Student: The target is a bacterial VOC family protein: MAIVNTAKITPFLWFEKDGREAAEYYTSIFPGSRILSDNGMVTNFELSGQRMAILTAGPHHPFNDAISFYVDCRDQEEVDRYWDRFIDDGGTESMCGWLQDRYGVRWQLIPQALIRLTNDPDPARAKRVVGAMLRMKRIVVRDLEQAYKDPS

The starting nanobody, numbered sequentially along its chain, is: QVQLQESGGGLVQAGGSLRLSCAASGNISSFLVAGWYRQAPGKEREFVAGILGTKLTYYADSVKGRFTISRDNAKNTVYLQMNSLKPEDTAVYYCAVGSFPSLYDADYYDYWGQGTQVTVSS

Tutor: Every structure and binding outcome here is a prediction, with no measured affinity behind it.

Student: Is Ser102Tyr in the binder favourable or unfavourable?

Tutor: Unfavourable, by prediction. Ser102, in the CDR3 loop, lies against the target's Met95. With tyrosine there is no reliable bound pose, perhaps because the ring needs too much room. The starting sequence remains the working design.

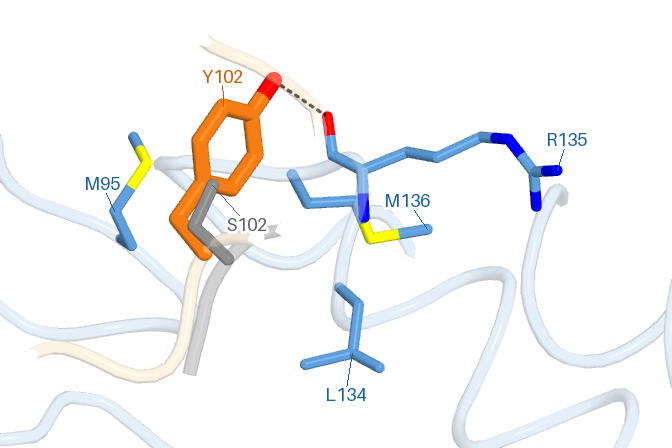
Ser102Tyr near the target's Met95 and Leu134, with the old side chain gray, the new one orange and target residues blue. In every panel, a dashed line is a polar contact in that particular model; the description keeps to bonds found in a majority of the models.

Student: Is binding preserved, improved or reduced with Phe100His?

Tutor: Predicted binding is reduced. Phe100 in CDR3 rests on the target's Met95 and Trp98, both largely nonpolar. Histidine is smaller and more polar, so it probably suits them less, and the docking becomes uncertain.

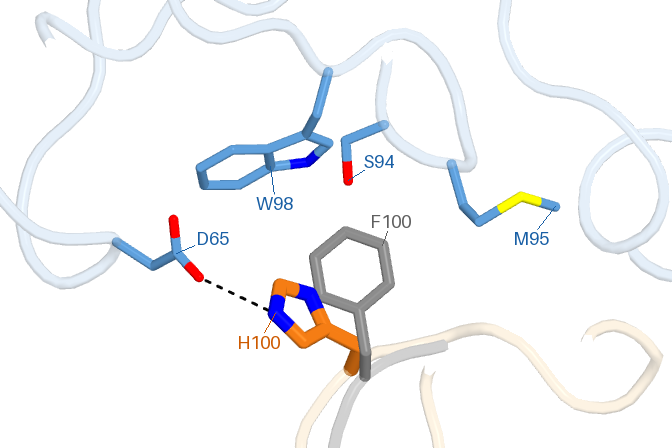
Phe100His near the target's Met95 and Trp98.

Student: Does Tyr104Gln increase binding, decrease it or leave it unchanged?

Tutor: It decreases computed binding. Tyr104 in CDR3 lies against Leu134 and Arg135 on a target helix. An aromatic face can cover both leucine and arginine, which glutamine probably cannot, and no dependable complex emerges.

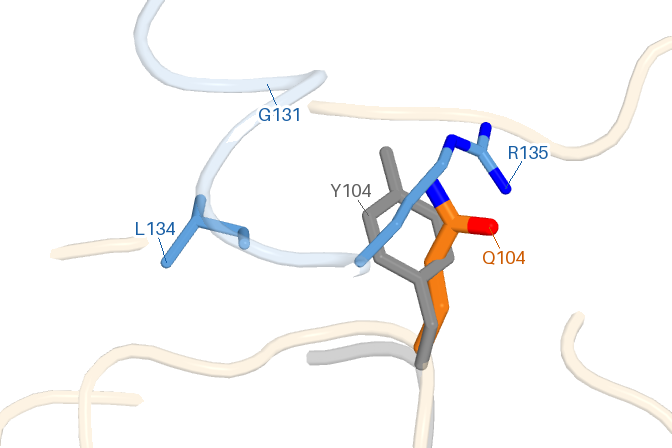
Tyr104Gln, laid onto the earlier pose, near the target's Leu134 and Arg135.

Student: Is binding worse or better with Leu56Lys and Leu103Ile together?

Tutor: Worse, as modelled. Leu56 in CDR2 contacts the target's Lys127, and Leu103 in CDR3 contacts its Leu134. The mutant has no clear placement. Two neighbouring lysines might repel, but isoleucine's different branching could also be responsible.

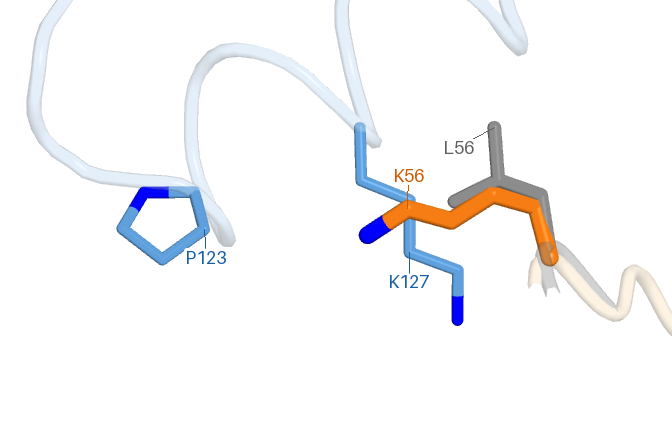
Leu56Lys, laid onto the earlier pose, near the target's Pro123 and Lys127.

Student: What would you expect from Tyr104Met?

Tutor: Probably weaker binding. Methionine is hydrophobic, but flexible where tyrosine offers the target's Leu134 and Arg135 a rigid, flat surface. The pose is uncertain again, suggesting that nonpolar character alone is insufficient.

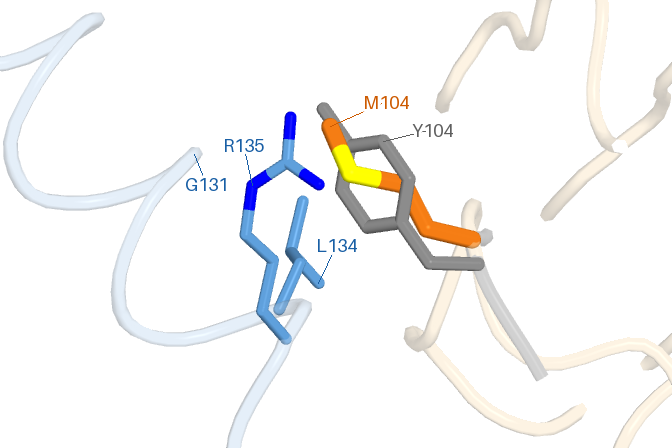
Tyr104Met, laid onto the earlier pose, near the target's Leu134 and Arg135.

Student: Can I make Tyr58Phe and Leu103Val without losing binding?

Tutor: No, binding likely drops. Tyr58 in CDR2 hydrogen-bonds to the backbone of the target's Lys127 and nestles against that residue, Gly131 and Leu134. Phenylalanine lacks the hydroxyl for that bond, while valine shortens the side chain facing Leu134. Either could explain why the binder finds no settled position.

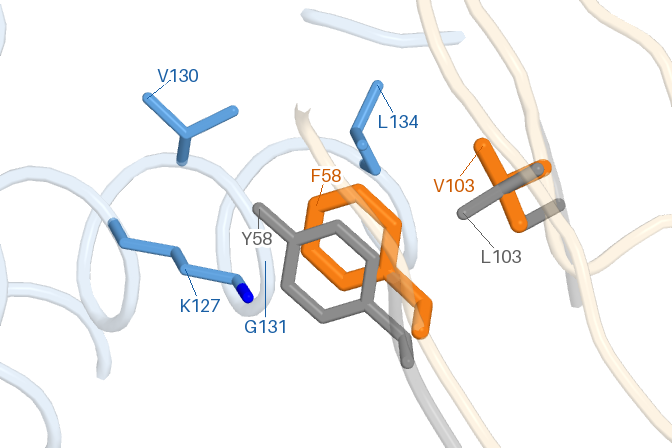
Tyr58Phe and Leu103Val near the target's Lys127, Gly131 and Leu134.

Student: Are Tyr58Arg and Tyr104Ile favourable as a pair?

Tutor: They are predicted to be unfavourable, with no trustworthy pose. Both rings that lie along the target helix are removed, and a positive charge is introduced near its Lys127. The two effects cannot be separated.

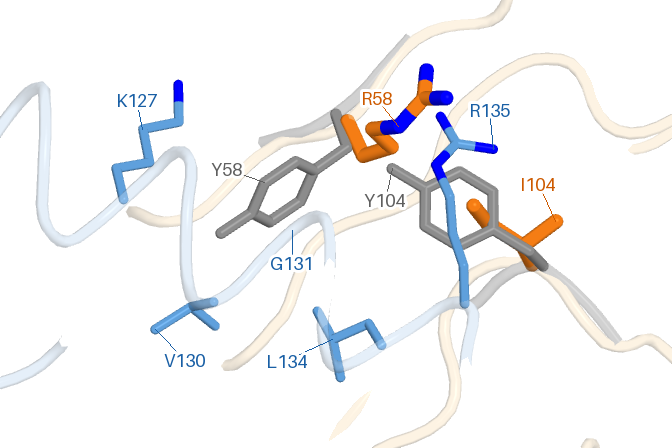
Tyr58Arg and Tyr104Ile, laid onto the earlier pose, near the target's Lys127, Leu134 and Arg135.

Student: Does Phe100Glu preserve, improve or reduce binding?

Tutor: It reduces modelled binding and leaves the docking unresolved. Glutamate replaces the ring against the target's Met95 and Trp98 with a charge that is costly to bury, and the nearby target Asp65 may repel it.

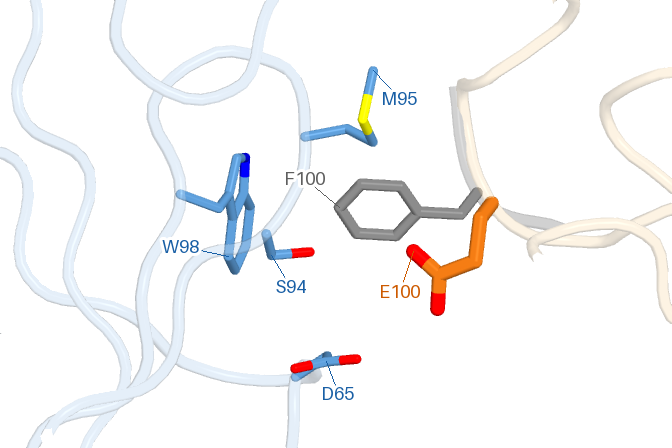
Phe100Glu near the target's Asp65, Met95 and Trp98.

Student: How would you classify the effect of Phe100Tyr?

Tutor: As a predicted decrease. Tyrosine keeps the ring that meets the target's Met95 and Trp98, yet the complex is no longer convincing. The hydroxyl may lack space or a partner, though the contacts do not settle this.

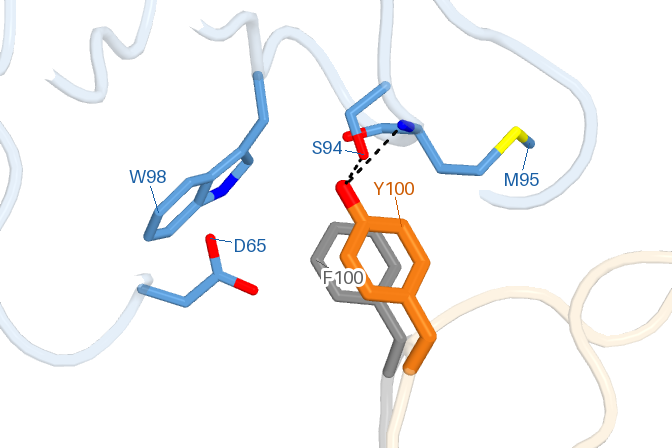
Phe100Tyr near the target's Met95 and Trp98.

Student: Is binding worse or better with Ser102Gln and Leu103Pro?

Tutor: Worse, in the prediction, with no well-defined pose. Glutamine adds bulk beside the target's Met95, while proline replaces the leucine touching its Leu134 and constrains the backbone. Either might distort CDR3.

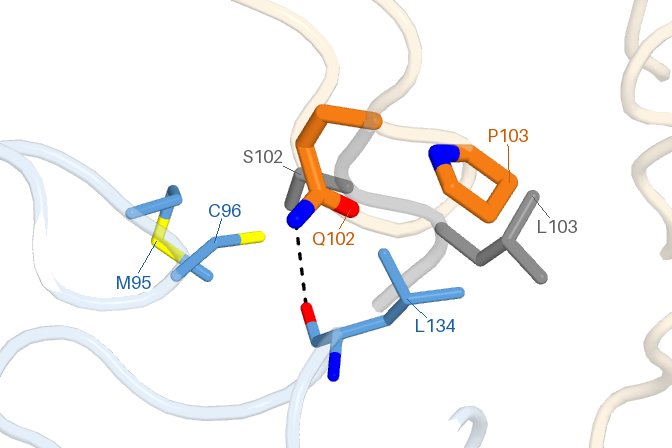
Ser102Gln and Leu103Pro near the target's Met95, Cys96 and Leu134.

Student: What should Tyr104Leu do to binding strength?

Tutor: Probably weaken it. Leucine could in principle pair with the target's Leu134, but it offers Arg135 no aromatic face, and the binder's placement is doubtful. Like glutamine and methionine, it seems a poor substitute for tyrosine.

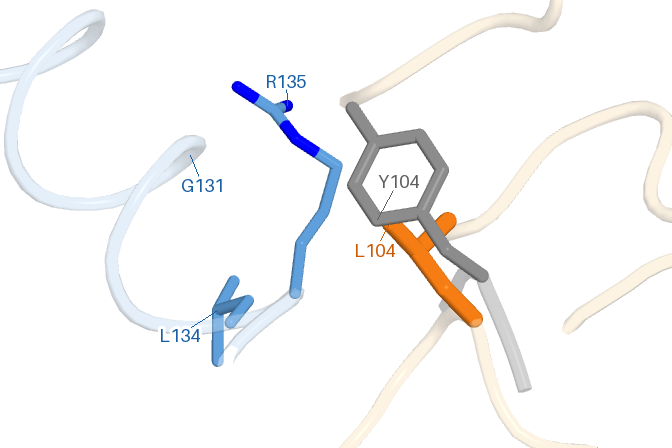
Tyr104Leu, laid onto the earlier pose, near the target's Leu134 and Arg135.

Student: Can I make Ser102Gly without losing binding?

Tutor: Yes, predicted binding improves greatly. Serine lay against the target's Met95, whereas glycine only grazes it, so the gain is unlikely to come from direct contact. Glycine may relieve crowding or allow a backbone turn that seats the loop better. The binder's Phe100 now reaches the target's Asp65 and Ser94 as well as Met95 and Trp98. This mutant becomes the working design.

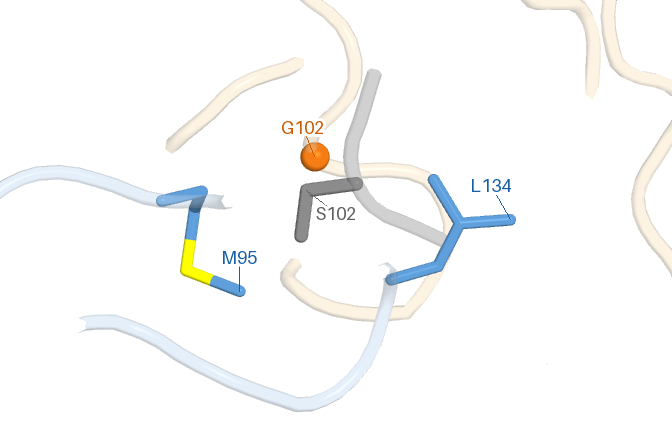
Ser102Gly near the target's Met95 and Leu134.

Student: On that background, are Thr57Ile and Phe100Leu favourable or unfavourable?

Tutor: Unfavourable, as computed. Position 57 in CDR2 keeps its backbone hydrogen bond to the target's Lys127, but Leu100 loses the target's Ser94, Met95 and Trp98 and merely brushes Asp65. The binder's Tyr58 gains a hydrogen bond to the target's Gly131 backbone, while its Leu56 loses contact with Lys127. The missing ring is a plausible cause, although this pair does not isolate it.

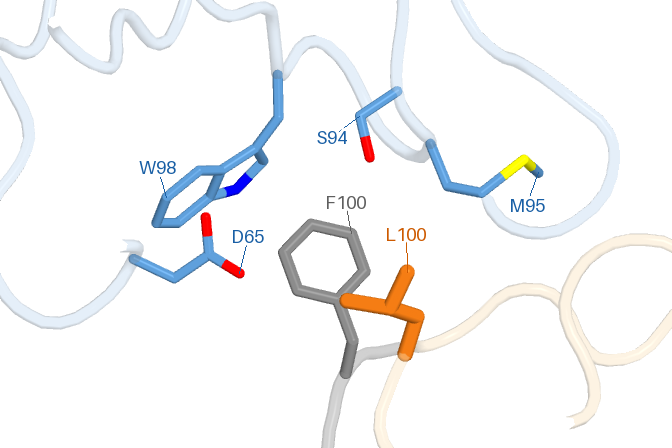
Phe100Leu near the target's Asp65, Ser94, Met95 and Trp98.

Student: Is binding preserved, improved or reduced by Phe100Val alone?

Tutor: Reduced, by prediction. Valine keeps the target's Met95 but appears too short to reach Asp65, Ser94 or Trp98. A new contact between the binder's Tyr108 and the target's Lys137 apparently does not compensate.

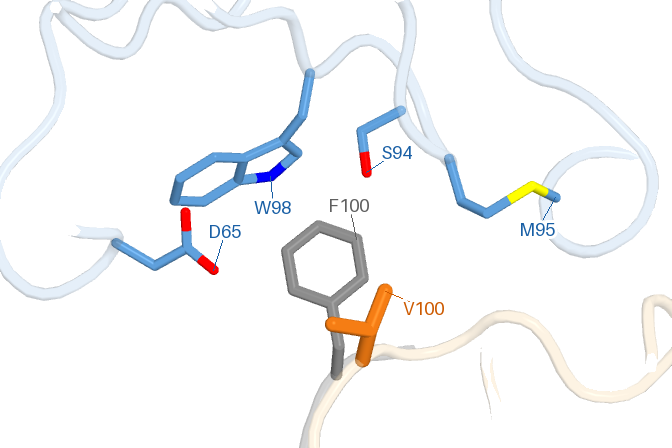
Phe100Val near the target's Asp65, Ser94, Met95 and Trp98.

Student: Does Gly102Ile increase binding, decrease it or leave it unchanged?

Tutor: It decreases predicted binding sharply. A branched side chain arrives where glycine hardly met the target's Met95, and no credible pose remains. Together with the tyrosine and serine results, this suggests a need for space or backbone freedom, so Gly102 stays.

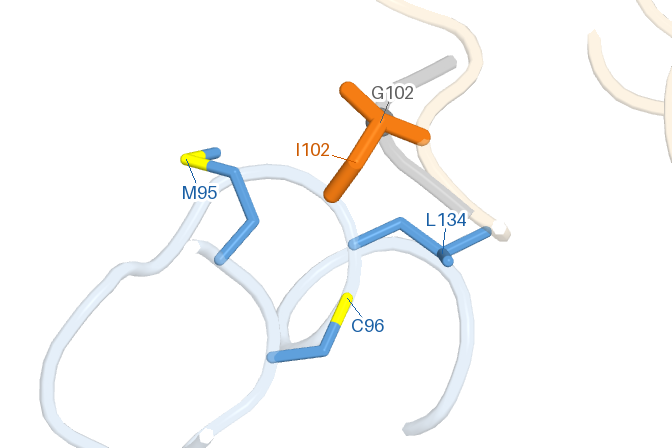
Gly102Ile near the target's Met95, Cys96 and Leu134.

Student: Is binding worse or better with Leu52Ala and Tyr104His?

Tutor: Much worse, as modelled, and the bound arrangement is unclear. Leu52 in CDR2 and Tyr104 both touch the target's Leu134, and Tyr104 also meets Arg135. Shrinking both probably leaves that helix poorly covered, though each mutation's share is unknown.

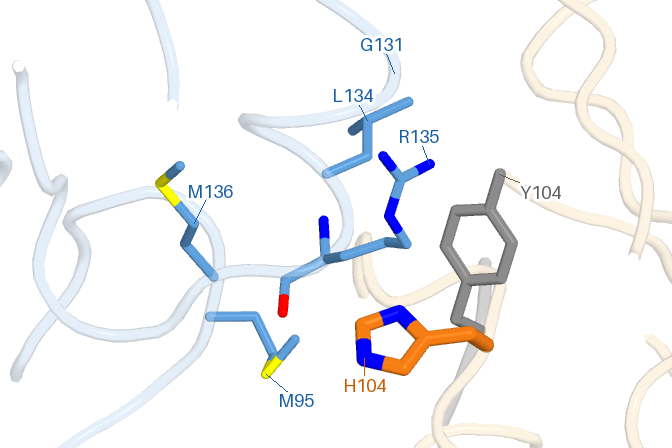
Tyr104His near the target's Gly131, Leu134 and Arg135.

Student: What would you expect Pro101Phe to do?

Tutor: Probably strengthen binding. Proline at this CDR3 position touches the target's Cys96; phenylalanine keeps that contact and adds Trp98. The binder's Phe100 loses the target's Ser94, but a second ring against the tryptophan plausibly outweighs that. The mutation joins Gly102 in the working design.

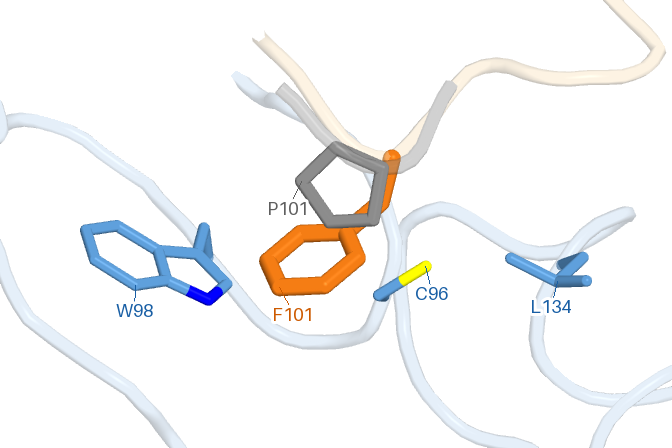
Pro101Phe near the target's Cys96 and Trp98.

Student: Can I add Leu52Phe and Thr57Glu without losing binding?

Tutor: Yes, binding is expected to improve. Phe52 keeps the target's Leu134 and extends to Val130, covering more nonpolar helix surface. Glu57 retains the backbone hydrogen bond to the target's Lys127; its negative charge might suit that lysine, but no salt bridge is seen. The binder's Tyr58 also gains a hydrogen bond to the target's Gly131 backbone, and its Phe100 picks up contact with the target's Asp65. Neither mutation can take sole credit, and both are carried forward.

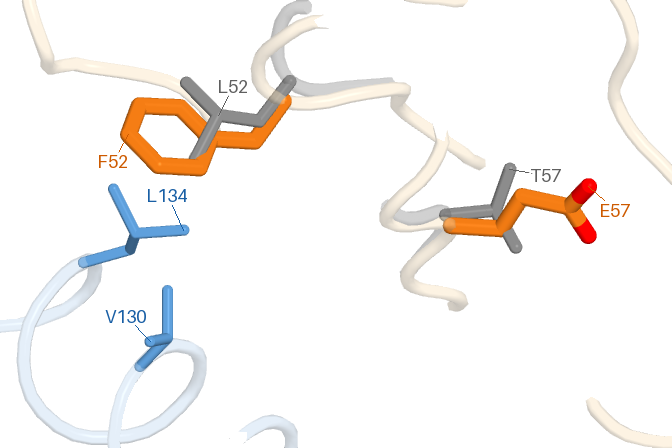
Leu52Phe and Thr57Glu near the target's Val130 and Leu134.

Student: Which design is best overall?

Tutor: The one combining Leu52Phe, Thr57Glu, Pro101Phe and Ser102Gly. It has a confidently modelled interface and is predicted to bind far better than the start: QVQLQESGGGLVQAGGSLRLSCAASGNISSFLVAGWYRQAPGKEREFVAGIFGTKLEYYADSVKGRFTISRDNAKNTVYLQMNSLKPEDTAVYYCAVGSFFGLYDADYYDYWGQGTQVTVSS

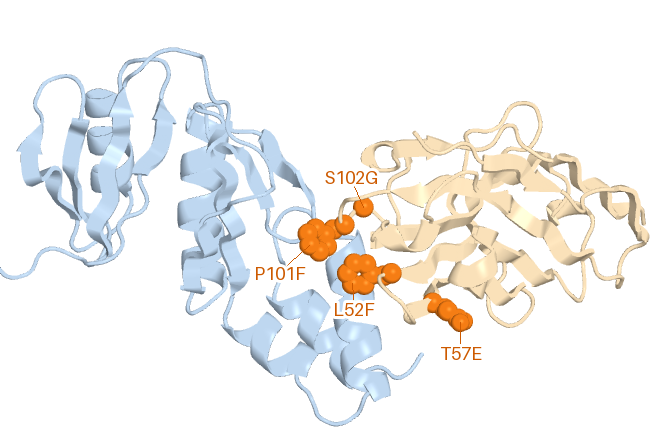
The final complex, with the target pale blue, the binder pale orange and the side chains that differ from the start as orange spheres.

Student: What does this target want from a binder?

Tutor: The predictions favour aromatic coverage of two patches. On the target helix, the binder's Phe52 covers Val130 and Leu134, and its Tyr104 covers Leu134 and Arg135. Its Tyr58 lies along the same helix, hydrogen-bonding to the backbone of Lys127 and Gly131, while Leu56 and the backbone of position 57 also engage Lys127.

At the second patch, the binder's Phe100 and Phe101 both meet the target's Trp98, reaching Asp65 and Cys96 respectively, and its Tyr108 rests on Met95. Position 102 does best as glycine.

The predictions argue against bulk at 102, nonaromatic replacements at 104, and smaller, charged or more polar residues at 100, even tyrosine. Changes at 56, 58 and 103 fared worse only in pairs, so the case for keeping those residues is less certain.